A small helical binder against a bacterial 3'-5' exonuclease, worked step by step

The target is a 3'-5' exonuclease from a Planctomycetota bacterium, an enzyme of the kind that trims nucleic acid strands from their 3' ends. The binder is an 89-residue miniprotein.

Target sequence: MTRSKSSFIEPVPGPFVAIDFETADHYPDSACAVGMVRVENGRVVRRMRQLIRPPRDVMIFTHIHGITLEAVEDKPEFGQAWPVLREILDGVRFIAAHNAAFDRGVLRACCDSAGLESPQLPWVCSVREARRVLGIFPANLANVCRVMGLKLNHHEALSDAEACARIVMASRRAQKTSRGQNAPAT
Starting binder sequence: MKNLSEKEEAQALILQAYKYFSEDYGGYEFDFESEDIEDAEQEEKLLELFEKFAEAVKKAEADGEKDAIFKVILSFQNELEELLEEENQ

Predicted starting complex, target first:
């Protein structure tokens, strides 16, 4: 059953990018790291990681993601980094994230603060895909990776983004198998 | 300068708490789709819920009680589910 209220789509065929942000403070425009993984034809074809100088030079989440203010204070700000980074999205059908409402909000807020246009792409939530298609619960990234046998350096942006990409790839495979091979006999 | 409405700011704080604290405890993942709500009355209740629990997260962090933030997330999850069930009746 499709609800017209959902802002997330099912993963459609074609290239996509999985994205993960780490944030420095409680504001949604405080990205301090981004990891992006591009998938084409069922394979990872590009990986990107960028440390970002947060806008207020505040860092309160080092105990979670390991990033210190010293590590990012001489890195580009989001507005300086994003115009180059966004090229990884060229030609993709959607962006994916684990808890996609969070990363979509971070990207939107960072773009707005930098005076940049936010990408006009649909989003896939890999929490939703893990729960609804892969049948994995709880769907936190660590548990999903354990069940799927994926290596995870949790709270590292590129590692988390790659885990997200692998979940979406598995979800697409499972949907193809379910629809093509397990159709009801009646 | 202010770039977000009060609802968006409260929602952002809650989503970050889910991202960082729910995953660390292996508990709940946030799986609320904001576009599920189009009823103006329910949207107002949702705003009040987000603001209430955004304040609770800030207080728990200020007090330095790490497990307190996780308990706030659980309480938020339960109240959110109740709100959504009321809409479906």
């Amino acid at each position: 059953m499709t609800r017209s209220k959902s802002s997330f789509i099912e993963p459609v065929p074609g290239p996509f990018v999985a994205i993960d942000f780490e944030t420095a403070d409680h504001y949604p425009d405080s990205a301090c790291a981004v990891g992006m993984v591009r998938v084409e034809n069922g394979r990872v074809v590009r990986r990107m990681r960028q440390l970002i100088r947060p806008p207020r030079d505040v860092m309160i989440f080092t105990h979670i993601h390991g990033i210190t203010l010293e590590a990012v204070e001489d890195k580009p700000e989001f507005g300086q980094a994003w115009p180059v980074l966004r090229e990884i999205l060229d030609g993709v059908r959607f962006i994916a994230a684990h808890n996609a409402a969070f990363d979509r909000g971070v990207l939107r807020a960072c773009c707005d603060s930098a005076g940049l246009e936010s990408p006009q792409l649909p989003w896939v939530c890999s929490v939703r895909e893990a729960r609804r298609v892969l049948g994995i619960f709880p769907a936190n990234l660590a548990n999903v990776c354990r069940v799927m046998g994926l290596k995870l350096n949790h709270h590292e942006a590129l590692s988390d983004a790659e885990a997200c990409a692998r979940i979406v790839m598995a979800s697409r495979r499972a949907q193809k198998t379910s629809r093509g091979q397990n159709a009801p006999a009646t | 300068m202010k770039n977000l409405s009060e609802k968006e700011e409260a929602q952002a704080l809650i989503l970050q708490a889910y991202k960082y604290f729910s995953e660390d405890y292996g508990g709940y993942e946030f799986d609320f789709e904001s576009e599920d709500i189009e009823d103006a009355e329910q949207e107002e209740k949702l705003l009040e819920l987000f603001e209430k629990f955004a304040e609770a997260v800030k207080k728990a962090e200020a007090d330095g009680e790490k497990d307190a933030i996780f308990k706030v997330i659980l309480s938020f999850q339960n109240e959110l589910e109740e709100l959504l069930e009321e809409e479906n009746q």

All structures and binding outcomes here are computed predictions, not measurements.

The site on the target is mixed. Phe61, Ile64 and Phe102 offer greasy surface, Asp20, Glu22 and Asp103 bring negative charge, and Arg131 brings positive charge. The starting binder meets it mainly with helix 1, where Leu15 packs on the target's Ala101 and Phe102, Lys19 pairs with Asp20 and Asp103, and Tyr20 hydrogen-bonds to Glu22 and Thr23. The loop after that helix supplies Asp31, paired with Arg131. Each step mutates the current lead, which is replaced only when predicted binding improves.

1. What happens with glutamine in place of Glu23, near the end of the binder's helix 1? Glu23 packs on the target's Asn140 and hydrogen-bonds to His154. Predicted binding is sharply reduced, and the current lead stays. The model no longer places the binder with confidence, so no new contacts can be read. Glutamine is similar in size but uncharged, so the negative charge beside His154 probably matters.

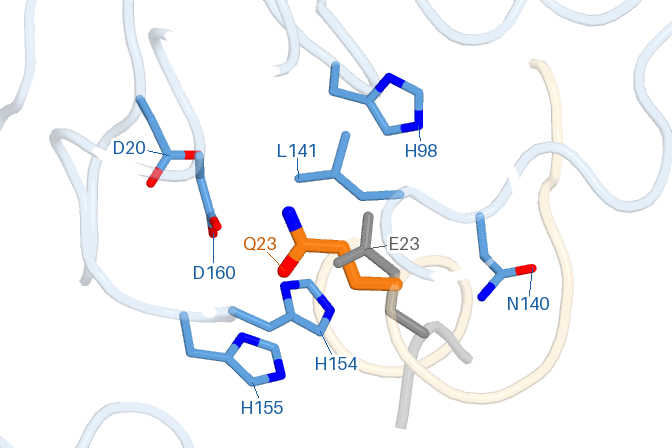
Glutamine in place of the binder's Glu23, near the target's Asn140, His154 and His155, with the old side chain gray, the new one orange and target residues blue. These views use one predicted model apiece and draw its polar contacts as dashes; only those that persist from model to model count as bonds in the text.

2. Can methionine stand in for Phe21, also in helix 1? The phenylalanine packs on the target's Phe61 and Ile64. The mutant is expected to be a much weaker binder, so the lead is unchanged, and again its pose is too uncertain to interpret. Both side chains are greasy, which suggests that the flat aromatic ring itself is useful here.

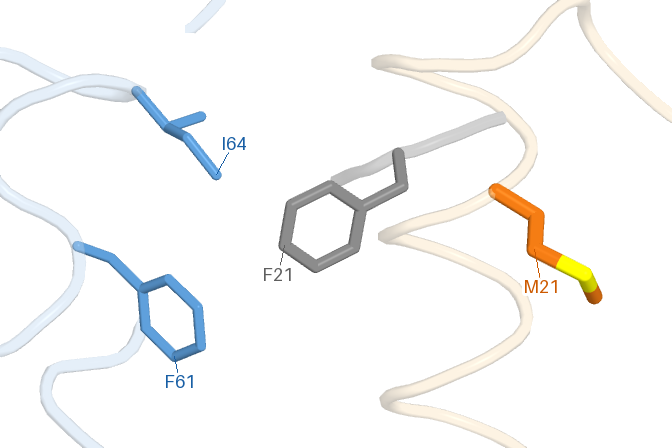
Methionine in place of the binder's Phe21, laid onto the earlier design's pose, with the target's Phe61 and Ile64.

3. What if two helix 1 residues change together, lysine in place of Leu15 and leucine in place of Glu23? Leu15 packs on the target's Ala101 and Phe102, while Glu23 has the Asn140 and His154 contacts already described. The pair is expected to hurt badly, and the lead stays. No reliable pose remains. Losing the charge at position 23 fits step 1, but this pair alone cannot divide the blame.

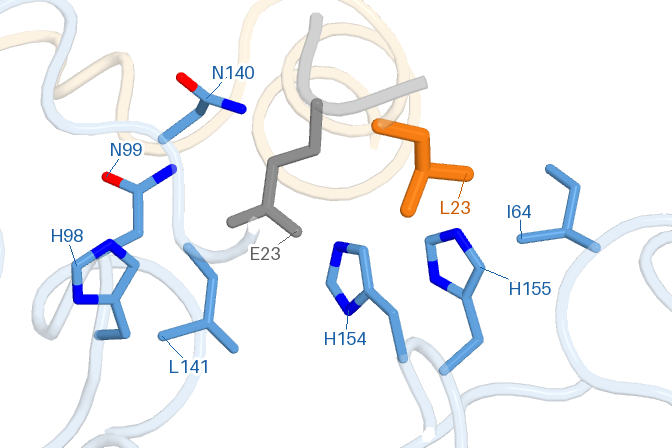
Leucine in place of the binder's Glu23, near the target's Ile64, Asn140, Leu141 and His154.

4. How does arginine in place of Glu33 fare? This residue sits in the binder's long loop and packs on the target's Phe8. Predicted binding is reduced, though less drastically than in the steps above, and the lead does not change. The mutant's contacts cannot be trusted. Arg128 and Arg132 of the target lie nearby, so repulsion between positive charges is a likely cause.

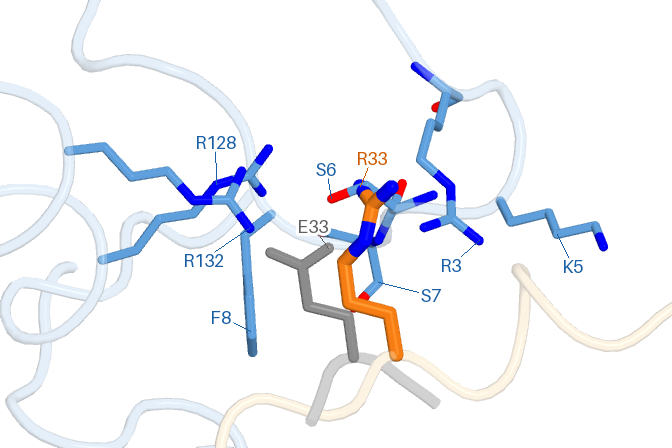
Arginine in place of the binder's Glu33, laid onto the earlier design's pose, with the target's Lys5, Phe8, Arg128 and Arg132.

5. What do two loop mutations do together, proline in place of Gly26 and aspartate in place of Glu33? Gly26 makes only slight contact with the target's Pro138 and Asn140, and Glu33 packs on Phe8. This double mutant is expected to be a stronger binder and becomes the current lead. Asp33 now packs on Ala101 and forms a salt bridge with Arg104; elsewhere, Asp31 gains one with Arg132. The new charge pairing probably contributes, but proline's share is unknown.

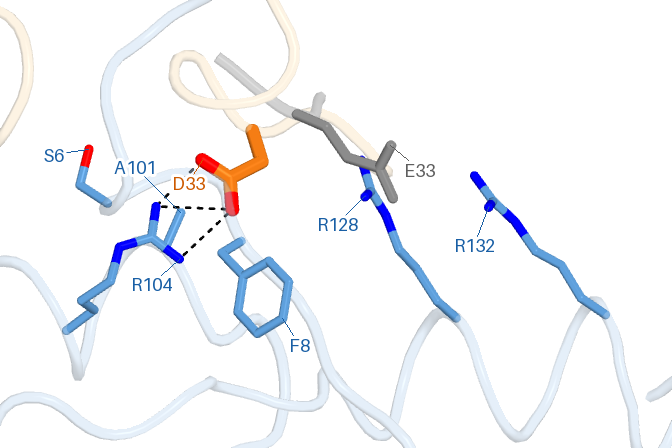
Aspartate in place of the binder's Glu33, with the target's Phe8, Ala101, Arg104 and Arg128.

6. What does lysine in place of Leu15 do by itself? The leucine still packs on the target's Ala101 and Phe102. The mutation is expected to hurt severely, so the lead holds, and the model gives no dependable pose. A charged side chain is probably a poor match for this greasy surface, which means this change alone could account for much of the loss in step 3.

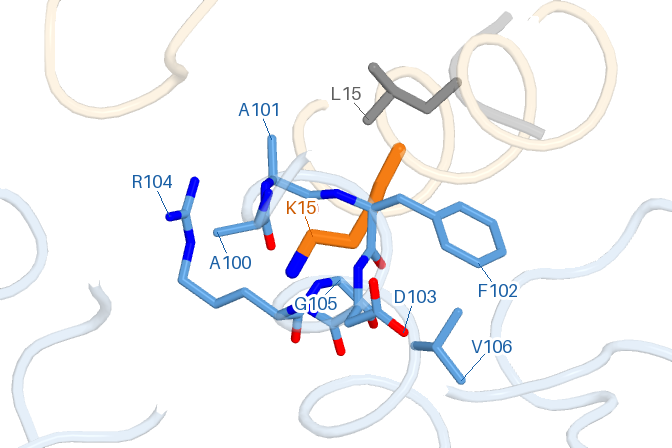
Lysine in place of the binder's Leu15, laid onto the earlier design's pose, with the target's Ala101, Phe102 and Val106.

7. Does the loop accept leucine in place of Tyr28 together with threonine in place of Ile37? Tyr28 only grazes the target's Pro138, and Ile37 has no lasting contact. Predicted binding is reduced, and the lead stays. Neither new residue holds onto the target, and the binder shifts. Glu35 loses its salt bridge with Arg104, which may explain part of the cost, but the two mutations are not separated.

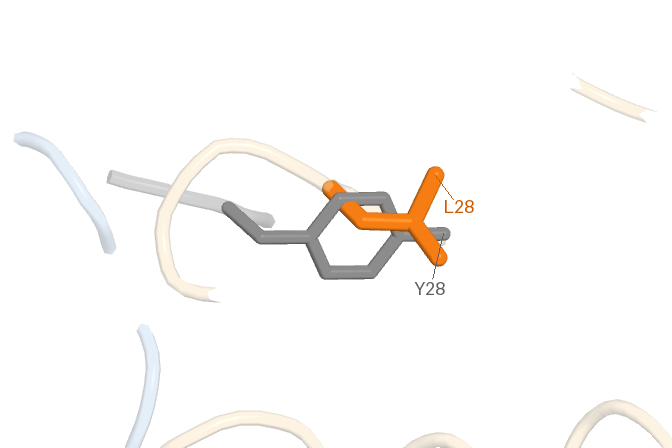
Leucine in place of the binder's Tyr28, with no target residue close enough to be drawn.

8. What if two loop acids go, with alanine in place of Asp31 and threonine in place of Glu35? Asp31 forms salt bridges with the target's Arg128, Arg131 and Arg132, and Glu35 with Arg104 and Arg108. The result is expected to be a far weaker binder, leaving the lead as it was. Both new residues lack steady contacts, and the pose moves. Removing two negative charges from an arginine-rich surface is the likely reason, with the shares unresolved.

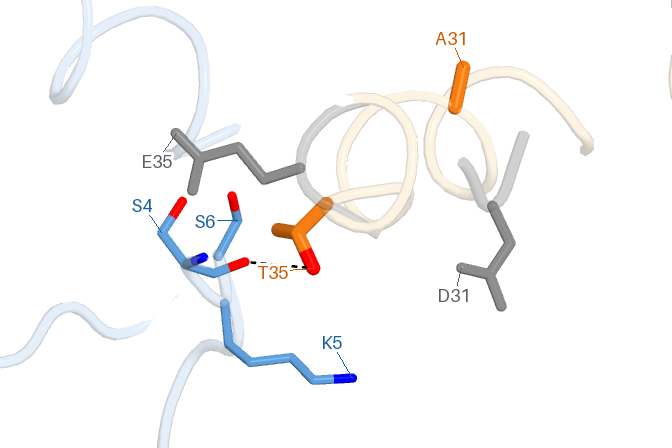
Threonine in place of the binder's Glu35 and alanine in place of Asp31, with the old binder laid onto the new pose and the target's Ser4, Lys5 and Ser6.

9. Can methionine replace Tyr28 while tyrosine replaces Glu29? Tyr28 touches the target's Pro138 lightly; Glu29 has a salt bridge with Arg131 and a hydrogen bond to the backbone of Ala139. Predicted binding is essentially unchanged, so the lead is kept. Met28 finds no steady contact, but Tyr29 hydrogen-bonds to Arg131 and packs on it and Phe137. A polar, aromatic side chain can apparently make up for the lost charge in this setting.

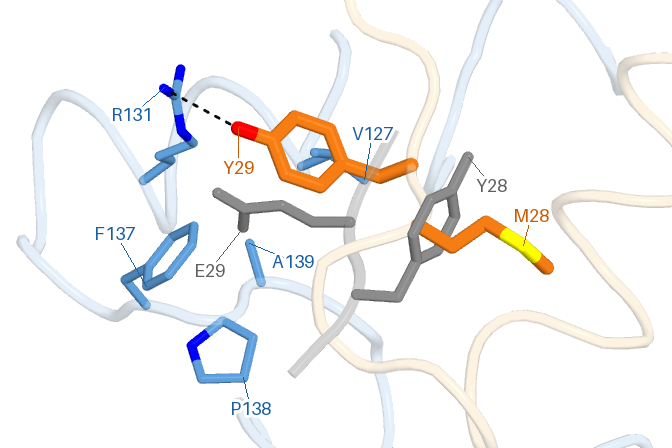
Tyrosine in place of the binder's Glu29 and methionine in place of Tyr28, with the target's Arg131, Phe137, Pro138 and Ala139.

10. Is a longer acid as good, with glutamate in place of both Asp33 and Asp39 in the loop? Asp33 packs on the target's Ala101 and pairs with Arg104, while Asp39 makes no steady contact. The pair is expected to hurt a great deal, and the lead stands. Glu33 pairs instead with Arg131 and Arg132, Glu39 hydrogen-bonds to the backbone of Ser6, and Asp31 loses its salt bridge with Arg128. Since charge is conserved, side-chain length may be what matters, though the new salt bridges do not themselves explain a loss.

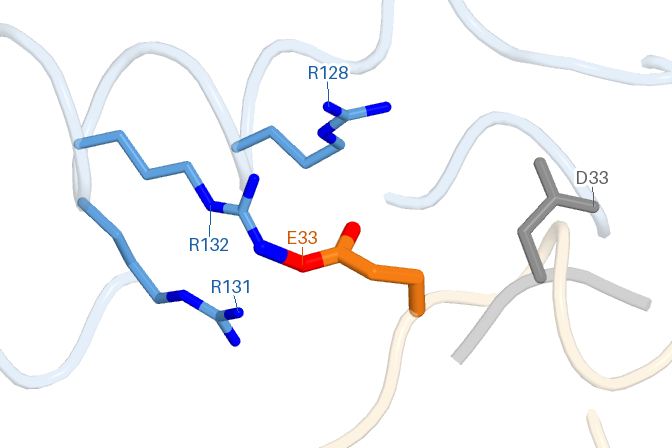
Glutamate in place of the binder's Asp33, with the old binder laid onto the new pose and the target's Arg128, Arg131 and Arg132.

11. What about a shorter acid in helix 2, aspartate in place of Glu61? The glutamate hydrogen-bonds to the target's His26. Predicted binding barely moves, and the lead remains. Asp61 keeps that hydrogen bond and also packs on His26, as does the binder's Lys58. Retaining the acidic group probably explains the tolerance.

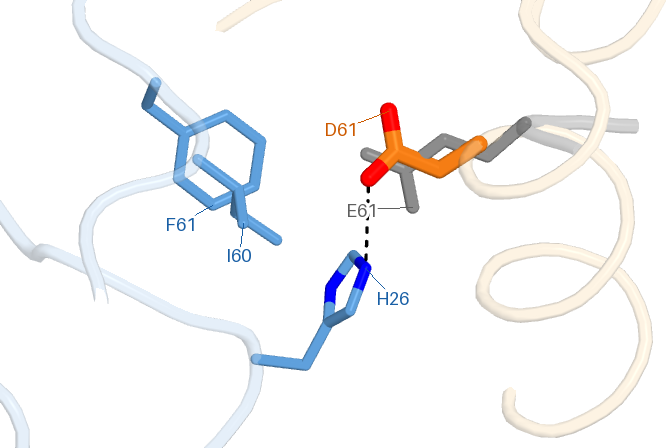
Aspartate in place of the binder's Glu61, with the target's His26, Ile60 and Phe61.

12. What does methionine do in place of Phe30 in the loop? The phenylalanine brushes the target's Asn99 and Val127. The mutation is expected to help, and its product is the new current lead. The backbone of Met30 hydrogen-bonds to Asn99, Glu23 gains a hydrogen bond to Asn140, and Pro26 packs on Pro138. Perhaps the slimmer side chain lets the loop settle closer.

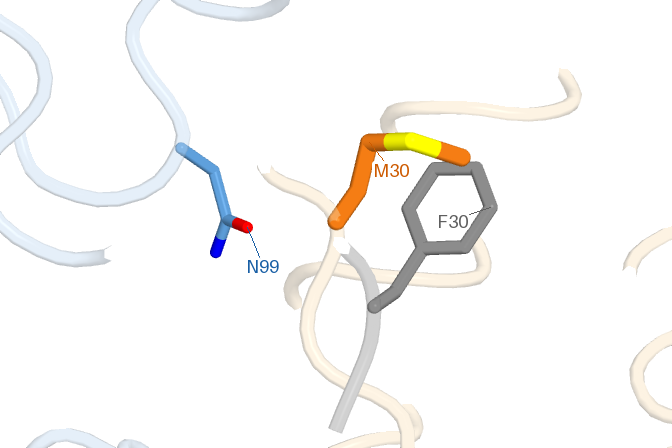
Methionine in place of the binder's Phe30, with the target's Asn99.

13. What follows from phenylalanine in place of Ala12 in helix 1 and tyrosine in place of Glu43 in helix 2? Ala12 packs on the target's Pro28, and Glu43 has no steady contact. Predicted binding is improved, so this double mutant takes over as the current lead. Phe12 packs on His26, Tyr27, Pro28, Phe102 and Val106, whereas Tyr43 still touches nothing steadily. The larger greasy surface at position 12 is the likelier source of the gain, but Tyr43 is never tested alone.

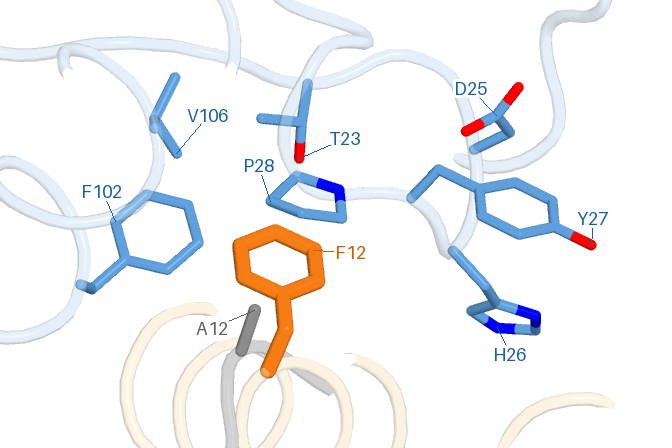
Phenylalanine in place of the binder's Ala12, with the target's His26, Tyr27, Pro28, Phe102 and Val106.

14. Can glutamate replace both Pro26 in the loop and Gln89 at the chain's end? Pro26 packs on the target's Pro138 and Asn140; Gln89 has no steady contact. The mutant is expected to be a much weaker binder, and the lead is retained. Glu26 loses its hold, and neighbouring Glu29 loses hydrogen bonds to Arg131 and the backbone of Ala139. A charged side chain probably suits Pro138 poorly, though Glu89 cannot be ruled out as a contributor.

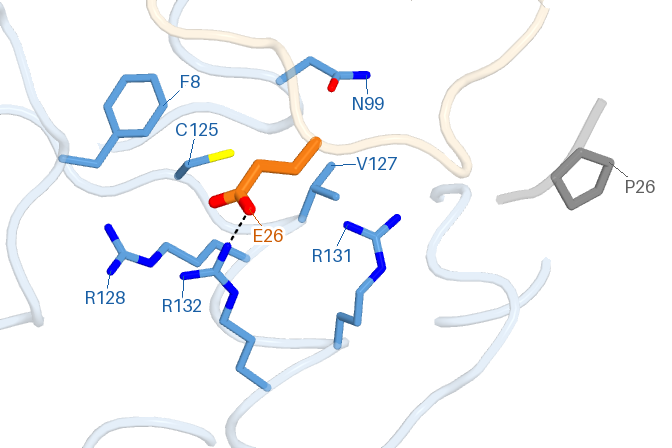
Glutamate in place of the binder's Pro26, with the old binder laid onto the new pose and the target's Phe8, Asn99, Val127 and Arg131.

15. Does lysine in place of Asn3, near the start of the binder, matter when Asn3 has no steady target contact? Predicted binding drops steeply, and the lead stays. Lys3 makes no steady contact either. Farther away, Glu23 loses its hydrogen bond to Asn140, while Lys19 gains a salt bridge with Glu22. These contacts do not explain so large an effect.

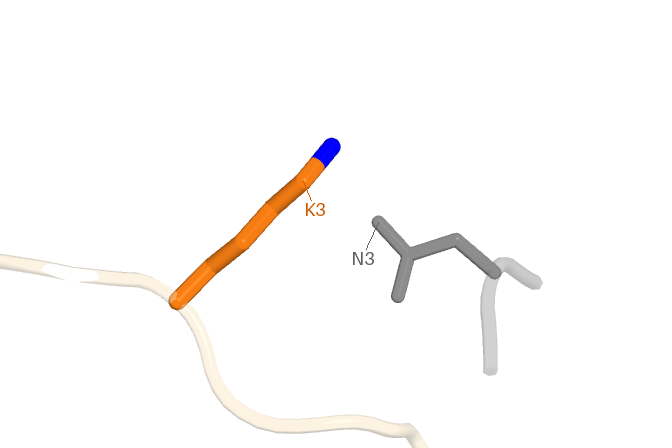
Lysine in place of the binder's Asn3, with the old binder laid onto the new pose and no target residue close enough to be drawn.

16. What if both loop acids become greasy, with methionine in place of Glu29 and leucine in place of Asp33? Glu29 pairs with the target's Arg131 and hydrogen-bonds to the backbones of Ala139 and Asn140; Asp33 pairs with Arg104 and hydrogen-bonds to Ser7. The combination is expected to hurt severely, and the lead is untouched. Neither replacement keeps a steady contact, and the pose shifts. Greasy side chains cannot replace salt bridges to arginine, a likely reason for the loss, but the two effects remain entangled.

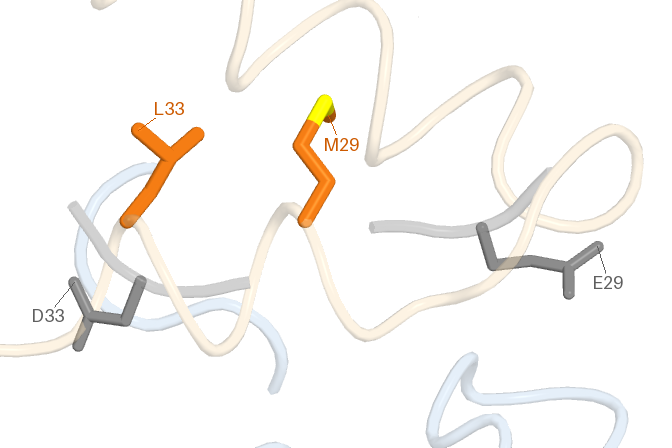
Methionine in place of the binder's Glu29 and leucine in place of Asp33, with the old binder laid onto the new pose and no target residue close enough to be drawn.

17. Is aspartate enough in place of Glu29, when methionine also replaces Lys58 in helix 2? Glu29 has the contacts just described, and Lys58 packs on the target's His26. Predicted binding is greatly reduced, so the lead survives. Asp29 keeps the Arg131 salt bridge but loses contact with Val127 and Asn140, and Met58 still packs on His26. The shorter acid's reach may be at fault, though the Lys58 mutation is not excluded.

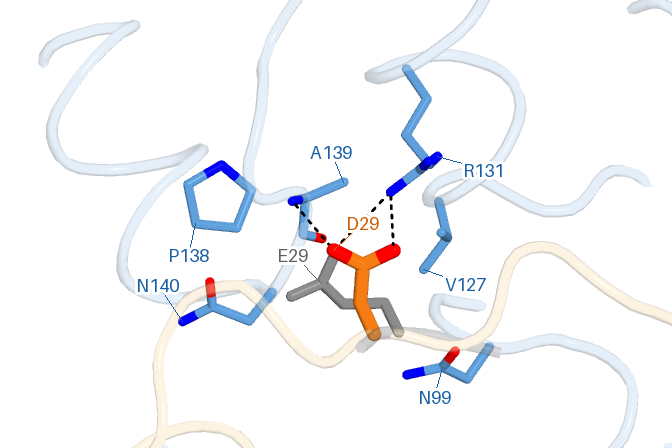
Aspartate in place of the binder's Glu29, with the target's Val127, Arg131, Ala139 and Asn140.

The best design overall is therefore the lead from step 13, carrying Phe12, Pro26, Met30, Asp33 and Tyr43. It is expected to be a far stronger binder than the starting design.

Final binder sequence: MKNLSEKEEAQFLILQAYKYFSEDYPGYEMDFDSEDIEDAEQYEKLLELFEKFAEAVKKAEADGEKDAIFKVILSFQNELEELLEEENQ

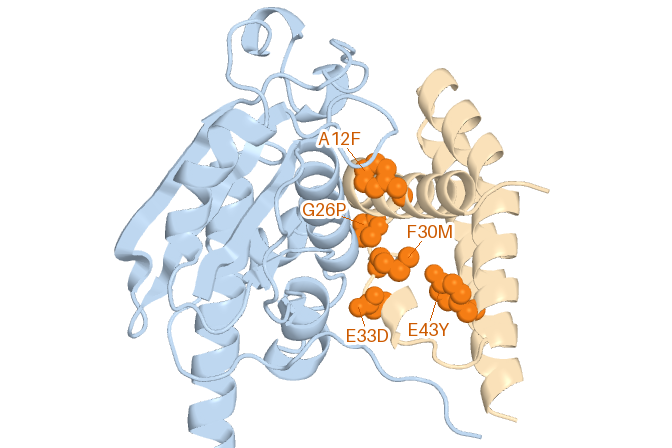
The whole final complex, with the target pale blue, the binder pale orange and the side chains that differ from the start shown as orange spheres.

What does this target want from a binder? The predictions favor a first helix with a greasy face: leucine at 15, an aromatic ring at 21 and, probably, phenylalanine at 12 against His26, Tyr27 and Pro28. Lysine at 15 is one to avoid. The same helix needs a negative charge at 23, where even glutamine is predicted to fail. Lys19, between Asp20 and Asp103, looks well matched but is untested.

The loop faces arginines and favors acids. Aspartate looks best at 33, and arginine there is predicted to hurt; the longer glutamate and greasy leucine fared badly only alongside other mutations. Asp31 and Glu35 seem worth keeping, although they were removed only together. Glutamate is the safest choice at 29: tyrosine was tolerated in an earlier lead, while aspartate and methionine failed in company. Methionine is favored over phenylalanine at 30, and proline looks preferable to glutamate at 26, with that evidence coming from paired changes. In helix 2, either acid serves at 61. Finally, Asn3 is a caution: a residue without steady contacts can still be costly to change.